The starting design is a 113-residue nanobody against Protein C10 from Simkania, and it sits across a mostly helical, acid-rich face of the target. All structures and binding outcomes here come from computation, with nothing measured.

Target: MSELVQAQTEIFALLKQKEEQLSKIRASAEPLIEKWQKFLGVILPIQIMIIRKYGYAGNQKGLAEFNEKLVKEAQTNPELKKLNEDKWLYLFKTTFGLKEVKSISLEEAQKMTSEIADAMTSEEFLQKIDEVMSNIQEGSMLERRQRLLDVLLPVQMEVMERYGFPGEEGYVQAQRAMMDFFFDPVVIEAAQRAQDTIFKRAKLMG

Starting nanobody: DVQLQASGGGSVQAGGSLRLSCVASQNIENFYTVGWYRQVPGSQRERVALIARKYTLYAGSVEGRFTISRDNAKNSIYLQMNNLKPEDSAVYYCRASGSKVYWGQGTQVTVSS

Here is the predicted structure of the unmutated complex.
């Protein structure tokens, strides 16, 4: 049994033990976008705990490395492919009431991420950030973050819709699909460039 | 299932005004975004104006000339279009986005020189 099959089996078993918590997320009145954030708060600590047992760093870099090996091995390991697909379908049904898990090609992932980054770094959008931040008191980081998200998400979602990910369901599907490509240099560069630019403009980093 | 009914389109001379209305079959407070998009034949639909929570987003080409608003009691979304230009000629669609995306049937706006 490959180490990746063992690790995913442990992850899935622990995630099933969180079914009640995930079901509460599904039942809440919150928008799917906010449910996605709570979902990450449940699954990421479990993933990090298990991948450390298998020699990966317990951080985002370790997760990216683990996911890269998972995606590559799944191409030639039907047991691993099925296990990962079953895990995500279970998570999506339980947490969001979604009956399918969509995928995206590497080429489309690179294009979508680059288009999102271009939209988010445009002078027009950066001026909108300035406008919505214009009356915030110094030191109001929580309010700055919320306002940034409120103007950012519609722009991201417009791009995601063009790639077959419409609405909040599309947002959740796109976020999961992009997890397969967090190791790709084009995807990483676009995402980091966009985040650094908008966080600096919104004064959410030094 | 959500139905959106757009109206208020028509023909107007450059510099004129029009007001578009869109009535939703359900409570528009249930949507993450509501707004207006437009499409010229052969092109993709483009954002004109939308309301996301308490913030509005406008296309740069219409900012200062168009104003989006909503009336939650009437489940209605409005687009006031002032100082219209021939470039604003398009089919205008109202859109509501929640878990899924819903589109109105569109209303034609034609601005003559």
């Amino acid at each position: 049994m490959s180490e990746l099959v063992q690790a995913q089996t442990e992850i899935f078993a622990l995630l099933k033990q969180k079914e009640e918590q995930l079901s509460k997320i599904r039942a809440s009145a919150e928008p799917l976008i906010e449910k996605w954030q709570k979902f990450l708060g449940v699954i990421l600590p479990i993933q990090i705990m298990i991948i450390r047992k298998y020699g990966y760093a317990g951080n985002q870099k370790g997760l990216a490395e683990f996911n890269e090996k998972l995606v590559k091995e799944a191409q030639t390991n039907p047991e691993l492919k099925k296990l990962n697909e079953d895990k995500w379908l279970y998570l999506f049904k339980t947490t969001f009431g979604l009956k399918e898990v969509k995928s995206i090609s590497l080429e489309e992932a690179q294009k979508m991420t680059s288009e999102i980054a271009d939209a988010m770094t445009s002078e027009e959008f950066l001026q909108k950030i300035d406008e919505v931040m214009s009356n915030i008191q110094e030191g109001s980081m929580l309010e700055r973050r919320q306002r940034l998200l409120d103007v950012l998400l519609p722009v991201q979602m417009e791009v995601m819709e063009r790639y077959g990910f419409p609405g909040e369901e599309g947002y959740v599907q796109a976020q999961r699909a992009m997890m397969d490509f967090f190791f790709d240099p084009v995807v990483i560069e676009a995402a980091q460039r966009a985040q650094d630019t908008i966080f600096k403009r919104a004064k959410l980093m030094g | 299932d959500v139905q959106l009914q757009a109206s208020g389109g028509g023909s107007v001379q450059a510099g004129g005004s029009l007001r578009l209305s869109c009535v939703a079959s359900q409570n528009i407070e249930n949507f993450y975004t509501v707004g207006w998009y437009r499409q010229v034949p052969g092109s993709q639909r483009e954002r004109v104006a939308l309301i996301a929570r308490k913030y509005t987003l406008y296309a740069g080409s219409v900012e200062g000339r168009f104003t989006i608003s909503r009336d939650n009691a009437k489940n209605s979304i409005y687009l006031q279009m002032n100082n219209l230009k021939p470039e604003d000629s398009a089919v205008y669609y109202c859109r509501a986005s929640g878990s899924k995306v819903y589109w109105g049937q569109g209303t034609q706006v034609t601005v003559s020189s």

Numbering runs sequentially along each chain, without an antibody scheme. The binder's CDR1 rests on a hydrophobic patch formed by target Leu153, Pro154 and Met157, while CDR2 lies against Lys128, Val132, Arg147, Asp150 and Val151. CDR3 makes backbone hydrogen bonds to target Glu168 and Glu169. Binder Arg47, Arg53 and Arg95 form salt bridges with Glu158, Asp150 and Glu161, respectively.

The first round is A52S+Y55W, and my read is a probable loss in predicted affinity. Binder Ala52 only grazes target Asp150 and Pro154, while Tyr55 packs among Val132, Asp150 and Val151 and hydrogen-bonds to Arg147. Tryptophan may be too bulky there, but the variant has no reliable pose to check.

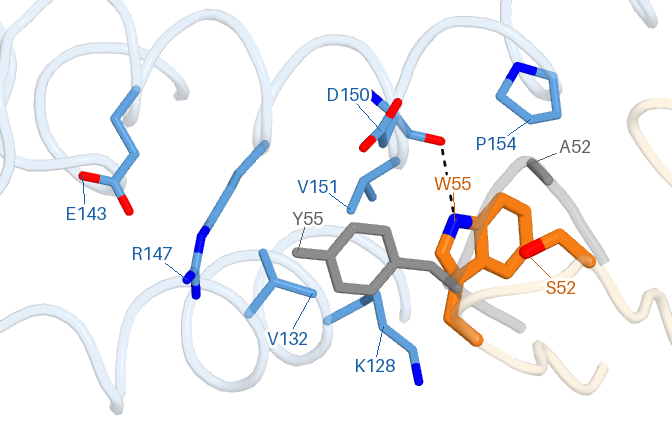
A52S+Y55W near target Val132, Arg147, Asp150 and Pro154, with old side chains gray, new ones orange and target residues blue. Here and below, any dashes link polar atoms that lie close in one sampled model; a bond that most other predictions lack is treated as absent in the text.

The L57T+S99P variant shows sharply reduced predicted binding. Binder Leu57 had covered target Lys128, Val151 and Pro154, and Ser99 had paired its backbone with Glu169. No dependable pose emerges, though threonine offers less hydrophobic surface and proline lacks a backbone NH, so either could hurt.

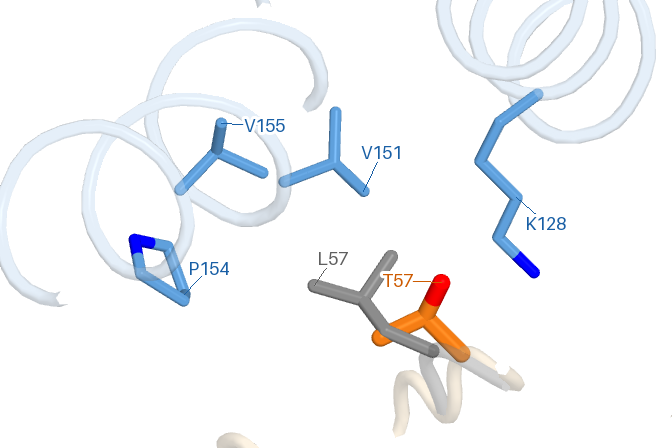
L57T overlaid on the earlier pose, near target Lys128, Val151 and Pro154.

Next is L50V+Y58R, where the predicted call is reduced binding. The original CDR2 residues hardly meet the target, Leu50 brushing Pro154 and Glu158 and Tyr58 brushing Glu124. The variant cannot be placed confidently, and such faint contacts don't explain the loss.

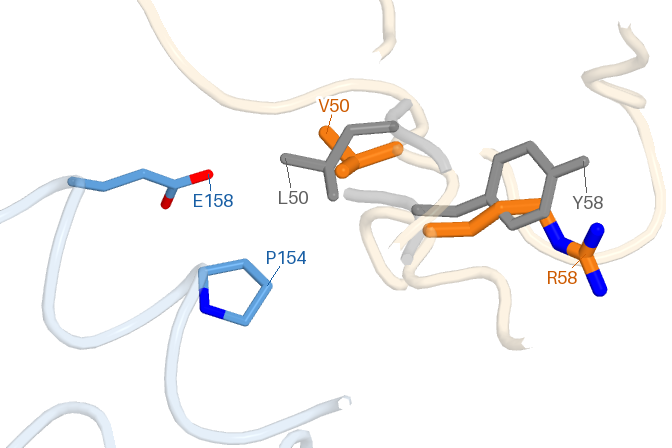
L50V+Y58R, with target Pro154 and Glu158.

My read on T33F+Y55V is a likely gain in modelled affinity. Binder Thr33 reached only target Pro154, whereas Phe33 also covers Leu153 and Met157, a plausible benefit of putting a ring on a hydrophobic patch. Val55 keeps Val132 and Asp150 but gives up Arg147 and Val151. Elsewhere in the binder, Tyr58 gains a backbone hydrogen bond to Lys128, Tyr32 slips off Pro154 and Met157, and Arg53 loses its Asp150 salt bridge. The pair becomes the current lead.

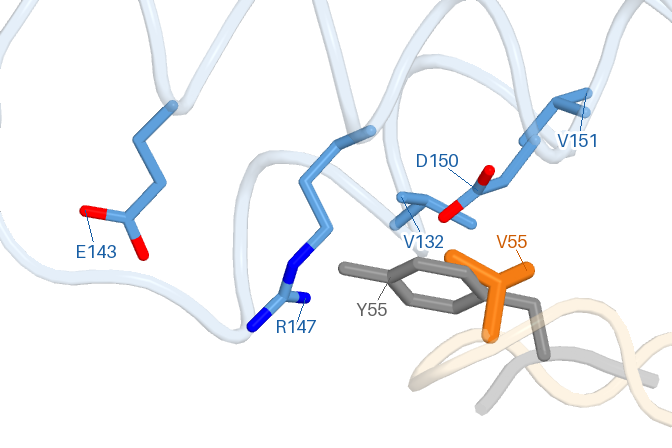
Y55V among target Val132, Arg147, Asp150 and Val151.

With Y32F+S99A, predicted binding improves. In the current lead, binder Tyr32 touches target Pro31, Ile33 and Leu153 and hydrogen-bonds to Asp150. Phe32 settles on Leu153, Pro154 and Met157, perhaps because it has no hydroxyl to satisfy. Ala99 retains serine's backbone bonds to Glu168 and Glu169, and binder Lys100 gains a salt bridge to Glu169, although the Tyr58 bond goes. Both mutations carry forward.

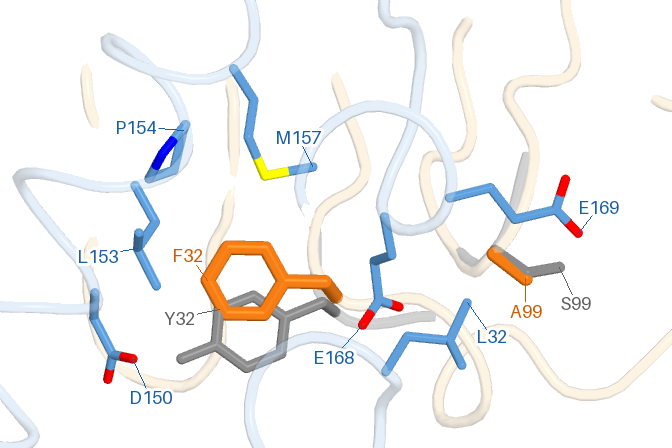
Y32F+S99A, with target Leu153, Pro154, Met157, Glu168 and Glu169.

For K54W+R95Y, the predicted call is much weaker binding. Replacing binder Lys54 removes a positive charge next to target Arg147, which sounds helpful, but replacing Arg95 removes the salt bridge to Glu161. I suspect the bridge, though with no trustworthy pose I can't clear the tryptophan.

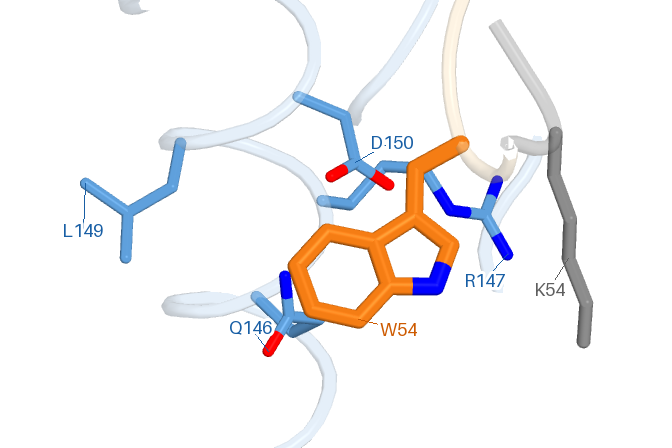
K54W overlaid on the earlier pose, beside target Gln146, Arg147 and Asp150.

F33V+G98R reads as a probable drop in computed affinity. Binder Val33 holds target Pro154 but cannot reach Met157 as phenylalanine does, while Arg98 just keeps glycine's backbone bond to Glu168. Binder Tyr37 and Leu50 also lose packing on Glu158 and Pro154, respectively. Thinner coverage of the hydrophobic patch is a plausible cause.

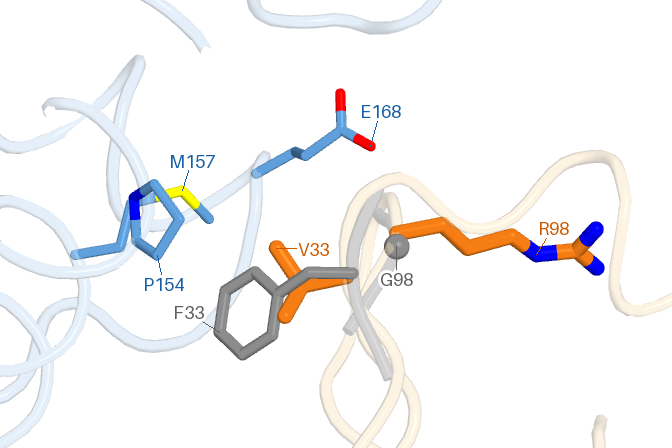
F33V+G98R, with target Pro154, Met157 and Glu168.

The K54Y+L57W variant shows reduced binding in the prediction. Binder Tyr54 extends lysine's contact with target Arg147 to Glu143 and Gln146 and adds a backbone bond to Asp150, while Trp57 rests on Lys128 as leucine did. However, binder Phe32 comes off Pro154 and Met157, and Tyr37 stops packing on Glu158. The extra CDR2 contacts apparently don't repay those losses.

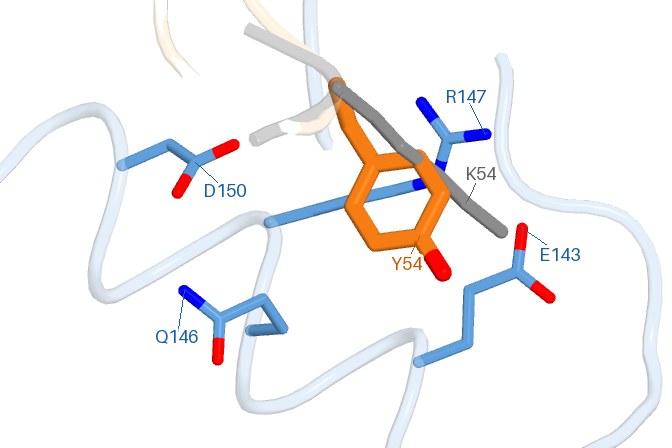
K54Y beside target Glu143, Gln146, Arg147 and Asp150.

On I28V+V101S, the predicted call is enhanced binding. Binder position 28, in CDR1, makes no lasting contact with either side chain. Ser101 keeps valine's packing on target Pro166 and adds a hydrogen bond to Glu161, as does binder Trp103. A small hydroxyl beside a carboxylate is the natural explanation, although it isn't tested alone. This is now the current lead.

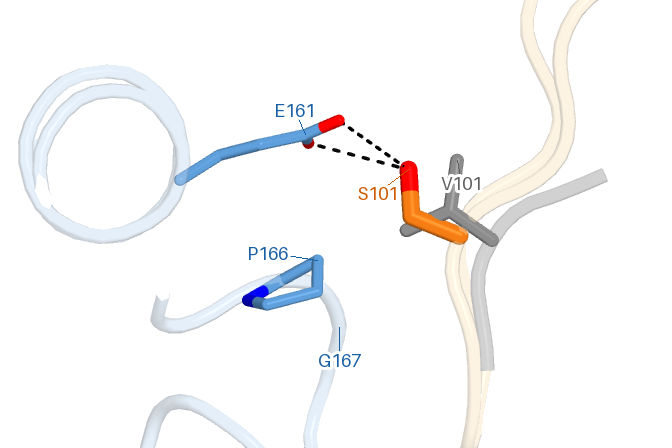
V101S beside target Glu161, Pro166 and Gly167.

My read on G98I+S101N is a large loss in predicted affinity. Binder Gly98 had backbone-bonded to target Glu168, and Ser101 had engaged Glu161 and Pro166. Branched isoleucine may strain the loop, or asparagine may not fit where serine does. No convincing pose is available to tell.

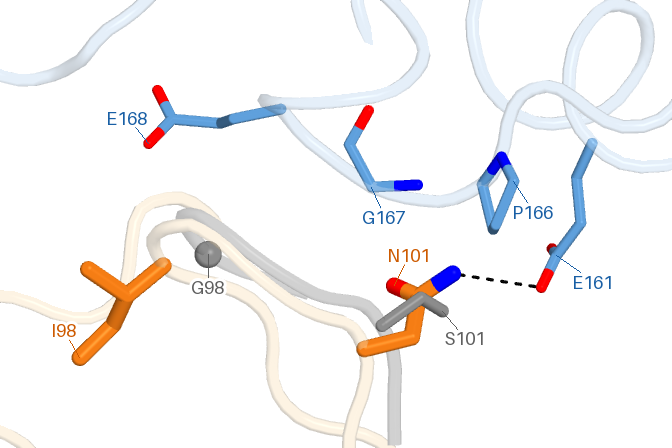
G98I+S101N, with target Glu161, Pro166 and Glu168.

F32L+A52W shows greatly reduced modelled binding. Binder Leu32 keeps target Met157 and touches Glu168, but abandons Leu153 and Pro154. Trp52 packs on Asp150 and Pro154, which alanine only grazed, and hydrogen-bonds to Asp150, while binder Val55 loses Val132. The ring at 32 may be hard to replace, or the tryptophan may crowd CDR2.

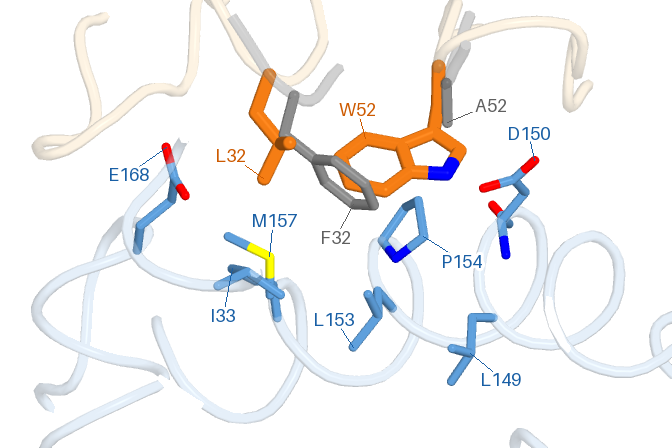
F32L+A52W, with target Asp150, Leu153, Pro154, Met157 and Glu168.

A99S+S101V restores two starting residues, and the predicted call is weaker binding. Binder position 99 keeps its backbone bonds to target Glu168 and Glu169. Val101 still touches Pro166, but the hydrogen bonds to Glu161 from both position 101 and Trp103 disappear. Since Val28 is still present, this supports the idea that serine drove the earlier gain.

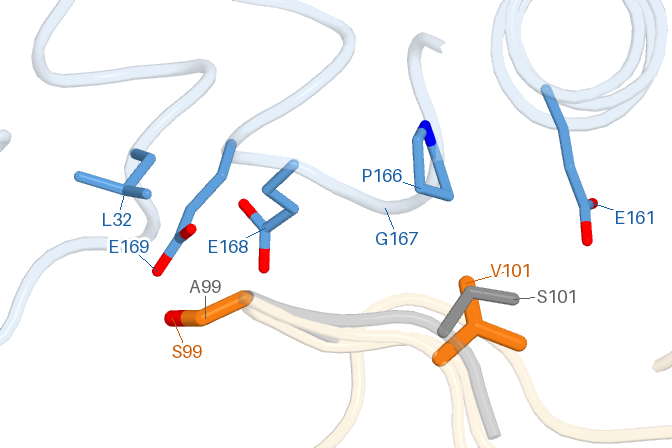
A99S+S101V, with target Glu161, Pro166, Glu168 and Glu169.

I read R95V+A99M as a steep fall in expected affinity, and it yields no reliable pose. Binder Val95 cannot replace arginine's salt bridge to target Glu161, and methionine adds bulk where Ala99 pairs with Glu168 and Glu169. Both substitutions of Arg95 so far accompany large losses, which is suggestive, though each comes with another mutation.

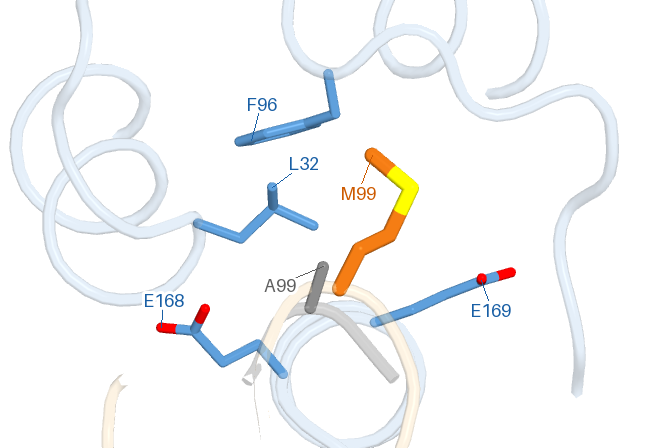
A99M near target Leu32, Phe96, Glu168 and Glu169.

The F32I+L57V variant is predicted to bind far less well. Binder Ile32 leaves target Leu153, Pro154 and Met157 for Ile33 and Glu168, while Val57 keeps leucine's contact with Lys128. The binder's Phe33 also loses Met157, Val55 loses Val151, and Thr56 loses its backbone bond to Lys128. As with leucine, an aliphatic residue at 32 seems to hold the patch poorly.

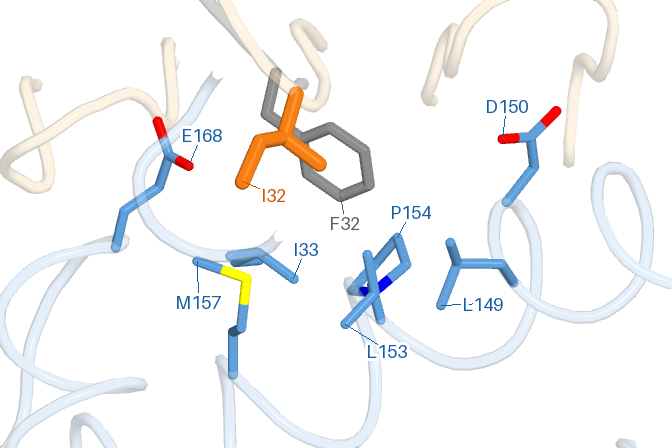
F32I, with target Ile33, Leu153, Pro154, Met157 and Glu168.

For F33S+V55T, the predicted call is reduced binding. Binder Ser33 makes no steady contact where phenylalanine covered target Pro154 and Met157, and Phe32 loses Met157 too. Thr55 keeps Val132 and Asp150 and trades Val151 packing for hydrogen bonds to Arg147 and Asp150. Those polar gains apparently don't make up for the uncovered patch.

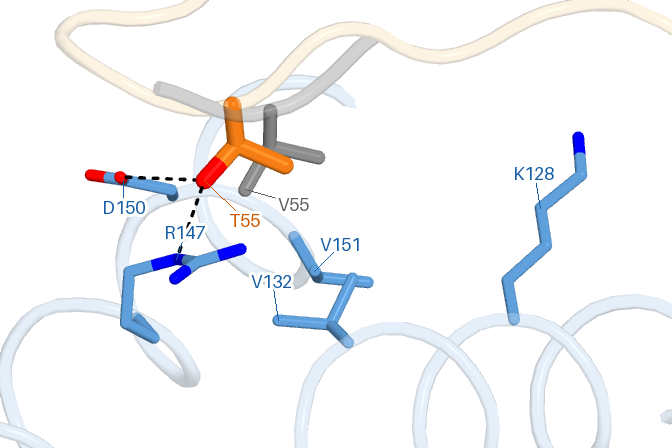
V55T among target Val132, Arg147, Asp150 and Val151.

The best design overall is therefore I28V+Y32F+T33F+Y55V+S99A+V101S. It has a confidently modelled interface and is predicted to bind far better than the start.

Final nanobody: DVQLQASGGGSVQAGGSLRLSCVASQNVENFFFVGWYRQVPGSQRERVALIARKVTLYAGSVEGRFTISRDNAKNSIYLQMNNLKPEDSAVYYCRASGAKSYWGQGTQVTVSS

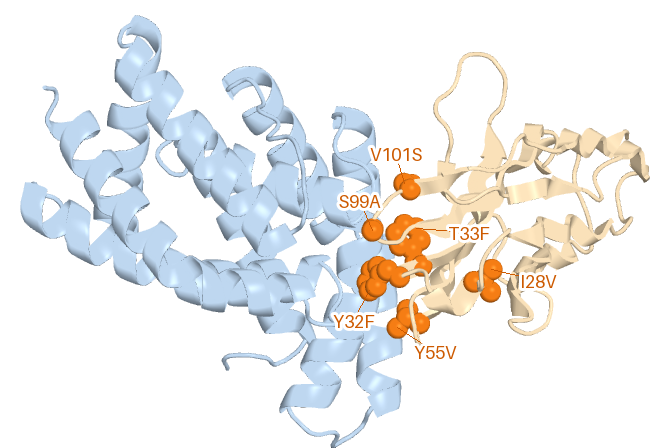
The final complex, with the target pale blue, the binder pale orange and the mutated side chains as orange spheres.

Mutations came in pairs, so individual preferences remain inferences. The predictions most clearly favor phenylalanines at binder positions 32 and 33, covering target Leu153, Pro154 and Met157. Around that patch, they favor partners for the target's acids: Arg47 and Tyr37 for Glu158, Arg53 for Asp150, Lys100 for Glu169, and Arg95, Ser101 and Trp103 for Glu161. In CDR2, they favor a compact Val55 against target Val132 and Val151, with Leu57 on Lys128. In CDR3, small Gly98 and Ala99 suit the backbone pairing with target Glu168 and Glu169.

The predictions argue against shrinking either phenylalanine, removing Arg95, adding large aromatics to CDR2, or putting bulk or proline at binder positions 98 and 99. New contacts elsewhere did not rescue any variant that lost coverage of the hydrophobic patch from the lead carrying both phenylalanines.